Client: My target is a BolA family transcriptional regulator from Alphaproteobacteria, possibly one domain of it: MPQLTDRLSRIHELLTEAFQPVELEITDDSAKHAGHAGARPEGETHYSVRIISAAFEGLSRVQIQRSVMLALQQEFDTGLHALALKANAPKS

My starting nanobody is: EVQLVESGGGLVQPGGSLRLSCAASGRISPLTPKAWYRQAPGKGRELVAGINVEDRAKYADSVKGRFTISRDNAKNTLYLQMNSLRPEDTAVYYCAASNRITIGRVLTEPEDFQYWGQGTLVTVSS

In silico complex, binder last:
Amino acid sequence: MPQLTDRLSRIHELLTEAFQPVELEITDDSAKHAGHAGARPEGETHYSVRIISAAFEGLSRVQIQRSVMLALQQEFDTGLHALALKANAPKS
Amino acid sequence: EVQLVESGGGLVQPGGSLRLSCAASGRISPLTPKAWYRQAPGKGRELVAGINVEDRAKYADSVKGRFTISRDNAKNTLYLQMNSLRPEDTAVYYCAASNRITIGRVLTEPEDFQYWGQGTLVTVSS
Repeated sequence: MPQLTDRLSRIHELLTEAFQPVELEITDDSAKHAGHAGARPEGETHYSVRIISAAFEGLSRVQIQRSVMLALQQEFDTGLHALALKANAPKS
Repeated sequence: EVQLVESGGGLVQPGGSLRLSCAASGRISPLTPKAWYRQAPGKGRELVAGINVEDRAKYADSVKGRFTISRDNAKNTLYLQMNSLRPEDTAVYYCAASNRITIGRVLTEPEDFQYWGQGTLVTVSS
């Protein structure tokens, strides 16, 4: 039986496992995009992520974005349509 | 379509205890930040306690040591245990939930919460 786990919670699990972030904010923006391309009646299609992780130290912006997209690949495969990403290493 | 329903309010004597519950339904994740706010007659709405996915909590100074926020993810339910109640705790208590998951901080501003319950009245009086 599949787990009764929503996409917001799965993104949290995937990003936590991959990056052990010191700060993470995941927002379900799907209601703001109802009726647009990729939107679905059940939602869960548009997300914003702000993530701060030491795993990003020394990486370029492109490398960081690629690593996050890879960590979330299974969500994109199952209906995640759009991701707005702000990803940084911790300051200092 | 998204609902937060508070329960457990009532009349209690000073020094007494109450436990408030807030049941979340719809698409509210059990992992999103939750908070309790209250509004006494003639006053603005104020934070009582907030909790995040890591179970980190922040409390208003006026309730520290007397109130405990907690949650049960399996039941998607938020709790507020209120001990040593005082007349100044008399207020309508509101449950609030965010549309996002956060770690590393506890959300404490009303603007951080997109979903609000209708409130439950707590009266502390002799």

How does it sit?

Consultant: The structures and binding effects I describe, however plausible, are computed rather than measured. Numbering runs sequentially along each chain. CDR3 lies along a target strand, with Asn99, Ile101 and Ile103 making backbone hydrogen bonds to target Asp28, Ile26 and Leu24. Binder Arg100 and Arg105 form salt bridges with target Glu25. In CDR1, Ser29 and Leu31 meet Ser9 on a target helix, while Arg27 reaches target Glu42.

Client: Tell me what D55R does to affinity.

Consultant: Leaves it about unchanged, by prediction. Neither aspartate nor arginine at this CDR2 position steadily touches the target, so the charge reversal probably matters little. The starting design remains the incumbent.

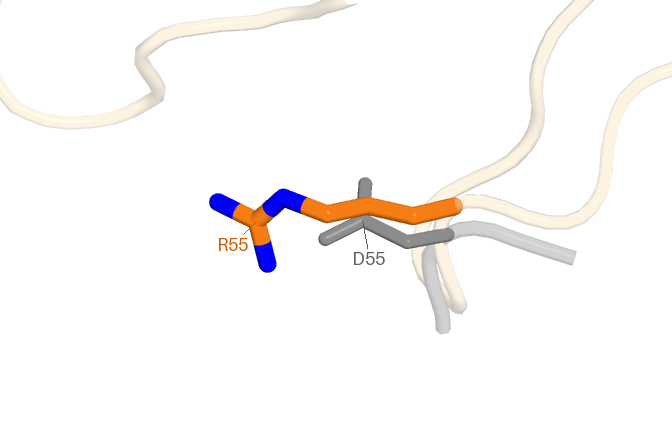
D55R, with the old side chain gray and the new one orange; target residues, blue in close-ups, are too distant to appear. Only one of the repeated predictions is pictured each time, with dashes for its possible hydrogen bonds; the description keeps to bonds found in a majority of the models.

Client: Does N99Q make the binder stick better?

Consultant: No, predicted binding is worse. Binder Asn99 pairs its backbone with target Asp28, but with glutamine, one methylene longer, the complex cannot be modelled reliably, so the cause is unclear.

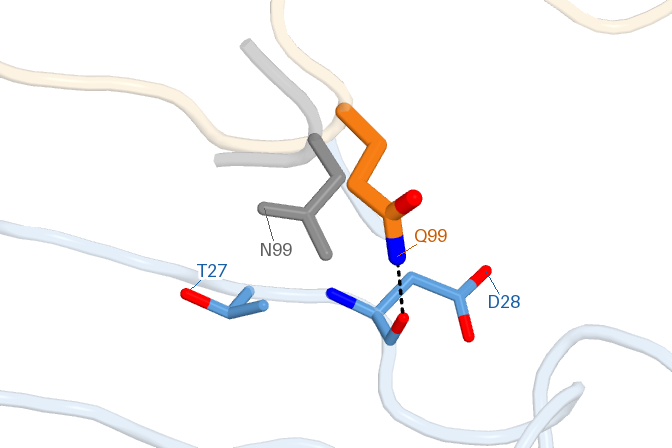
N99Q beside target Thr27 and Asp28.

Client: Should T32S go into the affinity-maturation round?

Consultant: Yes; it is predicted to boost binding, and this variant becomes the incumbent. Thr32 in CDR1 only grazes target Leu8, and serine has no lasting contact. However, binder Ser29 now rests against target Leu8, and binder Val53 against target His12. Removing a methyl group may let the loops settle onto the helix.

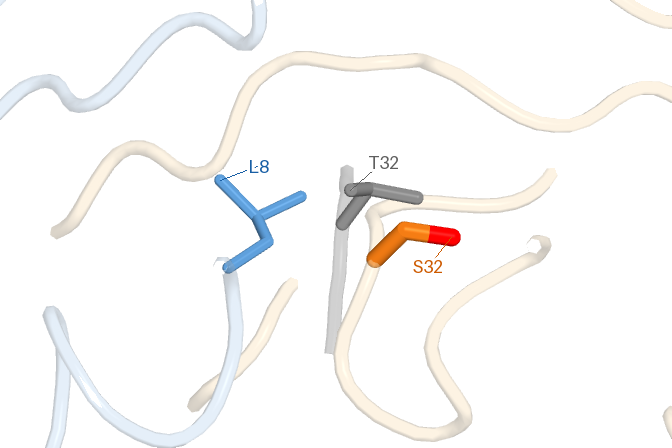
T32S near target Leu8.

Client: What does N99H do to affinity?

Consultant: Lowers it, in the prediction. Histidine keeps the hydrogen bonds to target Asp28 and adds contact with Thr27, but binder Arg27 loses target Glu42. Both replacements for Asn99 are larger, suggesting that extra bulk fits poorly here.

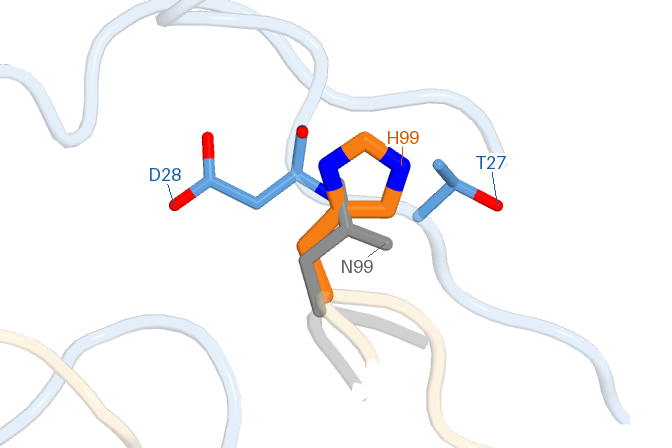
N99H beside target Thr27 and Asp28.

Client: Would R100H give a tighter binder?

Consultant: No, modelled binding weakens. Binder Arg100 lies against target Glu25 and Thr27. Histidine hydrogen-bonds to both but, being shorter and mostly neutral, gives up the Glu25 salt bridge and the packing against Thr27.

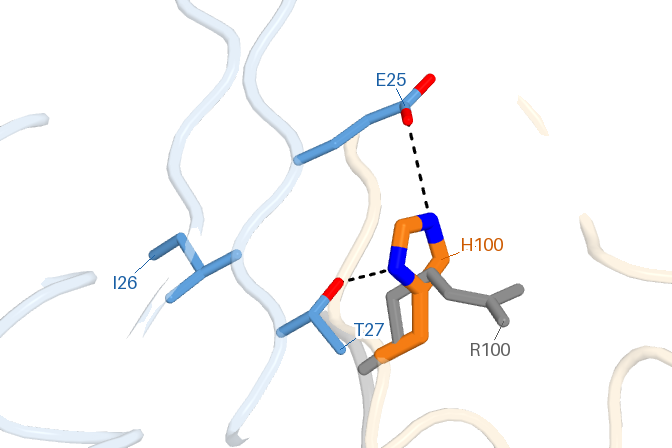
R100H with target Glu25, Ile26 and Thr27.

Client: Is L31F worth carrying forward?

Consultant: No; it is expected to undermine binding. Phenylalanine still touches target Ser9, but binder Ser29 loses target Asp6 and Leu8, and binder Arg27 stops resting on target Glu42. The ring may displace the rest of CDR1.

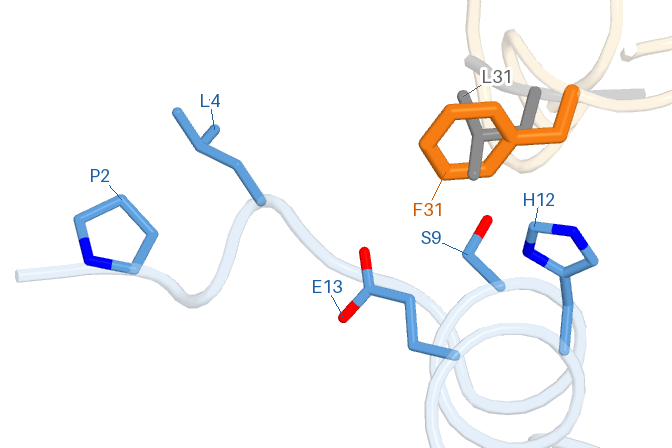
L31F near target Ser9, His12 and Glu13.

Client: Tell me how S29H affects affinity.

Consultant: Predicted affinity falls. Histidine keeps serine's hydrogen bonds to target Asp6 and Ser9 and adds packing against Asp6, while binder Ile103 gains target His12. Yet binder Arg27 and Leu31 lose target Glu42 and Ser9, respectively, so fitting the ring seems to cost its neighbours.

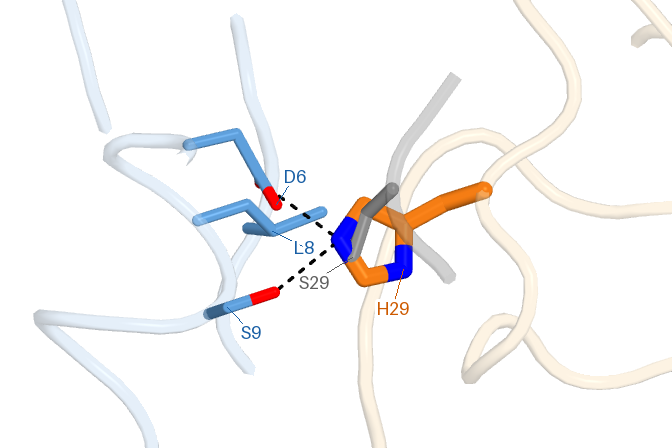
S29H with target Asp6, Leu8 and Ser9.

Client: Does I101M improve the grip?

Consultant: No, computed binding is far worse. Like isoleucine, methionine sits against target Leu8 and His12 and pairs its backbone with Ile26, so the contacts don't explain the drop. Possibly the stiffer, beta-branched isoleucine supports the strand better.

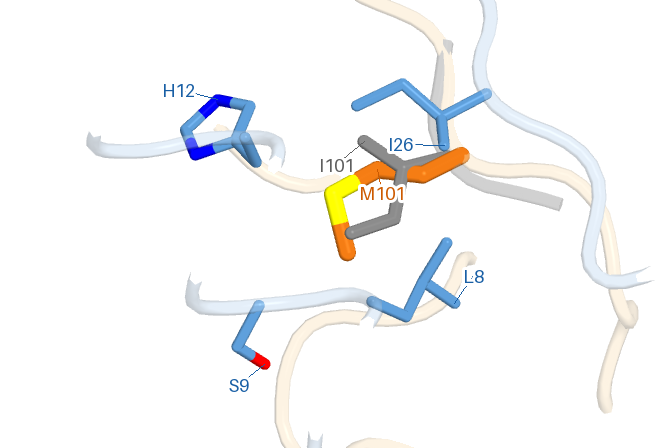
I101M among target Leu8, His12 and Ile26.

Client: Should R100N go into the round?

Consultant: No; it is predicted to weaken binding. The short, neutral asparagine offers a hydrogen bond to target Glu25 in place of arginine's salt bridge and packing. CDR1 also loses its links to target Glu42 and Asp6.

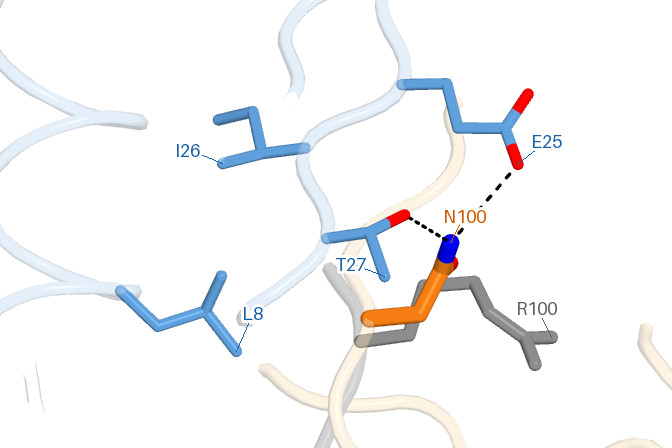
R100N near target Glu25, Ile26 and Thr27.

Client: What happens to affinity with R100L?

Consultant: It is predicted to drop sharply. No dependable binding arrangement emerges, so the new contacts are unknown. Leucine's side chain offers target Glu25 and Thr27 neither charge nor hydrogen bonds, which may be why it fares worse than the polar replacements.

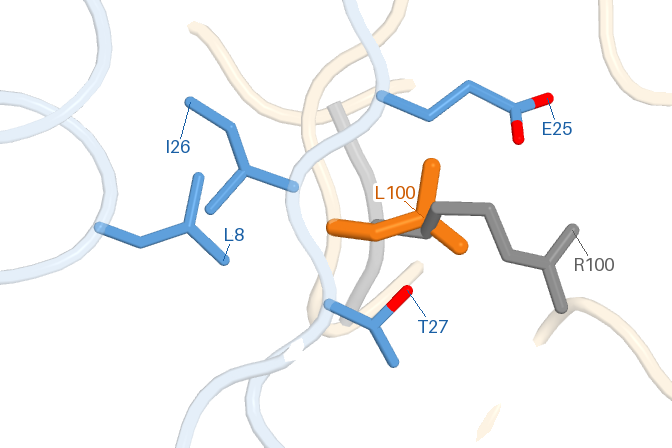
R100L near target Leu8, Glu25 and Thr27.

Client: In your view, does L31Y help the binder stick?

Consultant: No, it makes modelled binding worse. Tyrosine retains target Ser9 and adds packing and a hydrogen bond with Glu13. But binder Arg27, Ser29 and Val53 lose contacts with target Glu42, Asp6 and His12, respectively. As with phenylalanine, an aromatic ring seems to unsettle the surrounding interface.

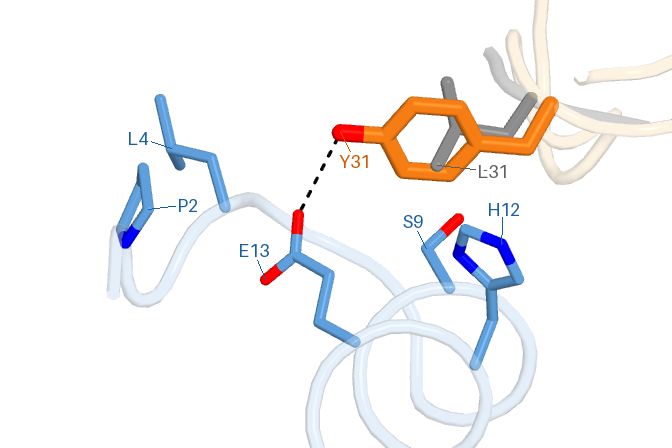
L31Y near target Ser9, His12 and Glu13.

Client: Does G104T belong in the round?

Consultant: Yes; predicted binding improves, and it joins T32S in the incumbent. Gly104 in CDR3 has no persistent target contact, whereas threonine rests against target Glu23. Its branched side chain may also steady the extended backbone beside the target strand.

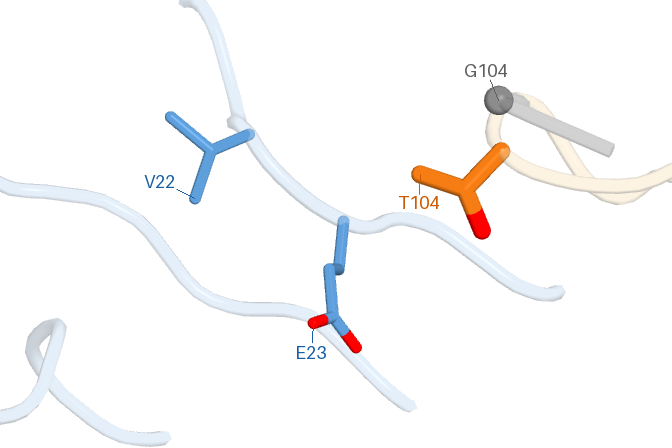
G104T beside target Val22 and Glu23.

Client: Tell me what V53I does to affinity.

Consultant: Lowers it, as modelled. Valine and isoleucine at this CDR2 position both lean on target His12, so the contacts offer no explanation. Room for the extra carbon may be limited.

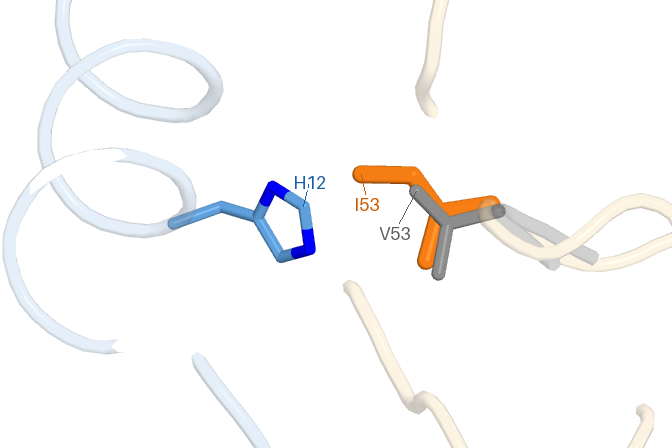
V53I beside target His12.

Client: Does E109R strengthen binding?

Consultant: No, predicted binding stays roughly where it is, and the incumbent stands. Although this position belongs to CDR3, neither glutamate nor arginine engages the target consistently.

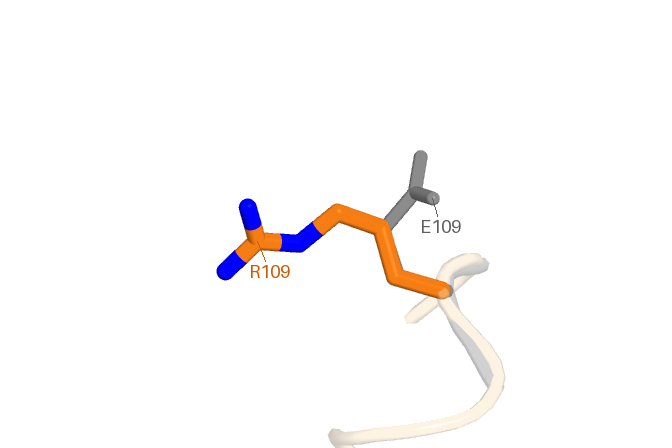
E109R, with no target residue near enough to show.

Client: With G104T in place, should S29H go in?

Consultant: No; it is predicted to undermine binding severely. Histidine touches target Asp6 and Ser9, but now without serine's hydrogen bonds to them. In both backgrounds, a small hydroxyl appears to suit this spot better than a ring.

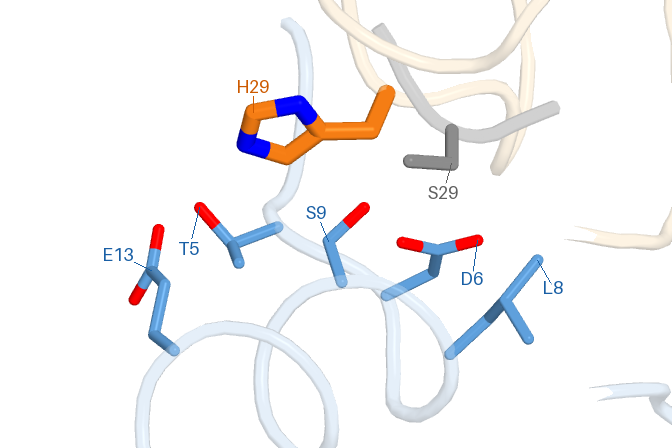
S29H among target Asp6, Leu8 and Ser9.

Client: And what does R100L do to this incumbent's affinity?

Consultant: Lowers it greatly, by prediction. The change removes an arginine that contacts target Glu25 and Thr27, and again the variant cannot be placed with confidence. Binder Thr104 apparently does not compensate.

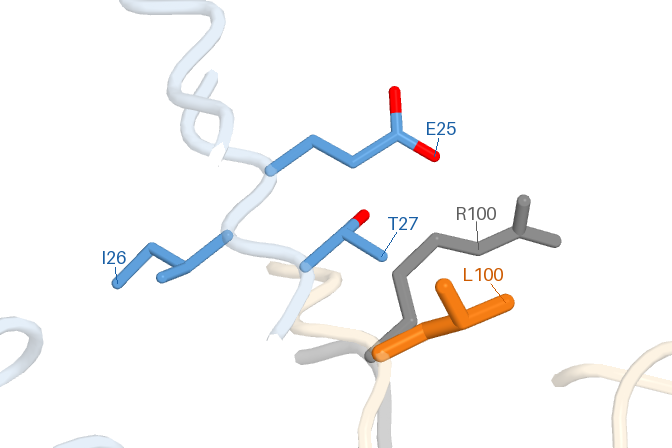
R100L laid onto the earlier design's pose, with target Glu25, Ile26 and Thr27.

Client: Does P33N make the binder stick better?

Consultant: Yes, predicted binding improves greatly, making this variant the incumbent. Neither proline nor asparagine at this CDR1 position holds a target contact. The differences appear in CDR3: Arg100 trades its salt bridge and packing for a hydrogen bond to target Thr27, while binder Arg105 gains packing against target Glu25. That exchange hardly explains so large a gain; releasing proline's backbone constraint may let the loops sit more comfortably.

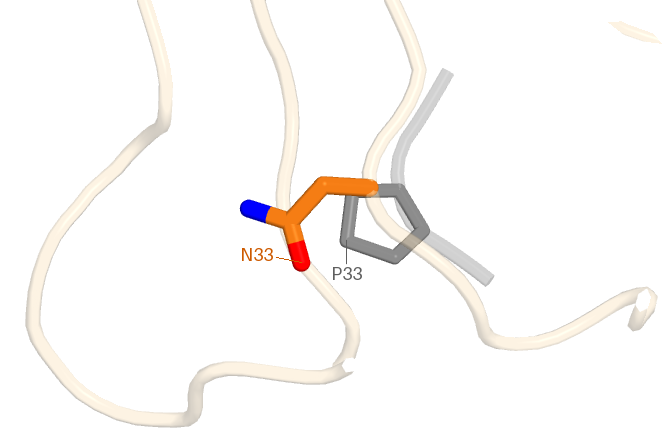
P33N, with no target residue close enough to draw.

Client: Which design comes out best overall?

Consultant: T32S/P33N/G104T, which is predicted to bind far better than the start and has a confidently modelled interface. Its sequence is: EVQLVESGGGLVQPGGSLRLSCAASGRISPLSNKAWYRQAPGKGRELVAGINVEDRAKYADSVKGRFTISRDNAKNTLYLQMNSLRPEDTAVYYCAASNRITITRVLTEPEDFQYWGQGTLVTVSS

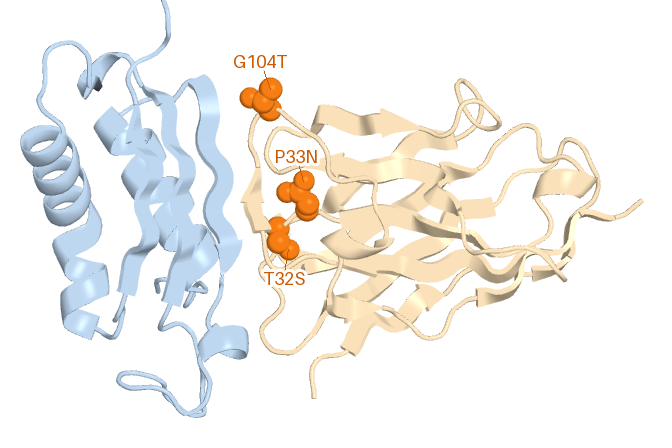
The final complex, with the target pale blue, the binder pale orange and the T32S/P33N/G104T side chains as orange spheres.

Client: What does this target want from a binder?

Consultant: The predictions favor a CDR3 whose backbone pairs with target Leu24, Ile26 and Asp28. Along it they favor compact Asn99, branched hydrophobic Ile101 against target Leu8 and His12, and Thr104, which ends up hydrogen-bonded to target Glu23. Arginine is preferred at binder position 100, perhaps for its reach and hydrogen bonding, since its salt bridge is absent from the best design. Binder Thr102, Ile103 and Arg105 also line the strand, with Arg105 pairing its charge with target Glu25, though no variant tests them.

Against the helix, the predictions favor modest binder side chains: Ser29 for hydrogen bonds, and aliphatic Leu31 and Val53 for packing. Binder Ser32 and Asn33 seem to help indirectly. Reversing the charge at binder position 55 or 109 offers little. The predictions argue against rings at binder positions 29 and 31, extra bulk at 53 and 99, methionine at 101, and shorter, neutral residues at 100, especially leucine.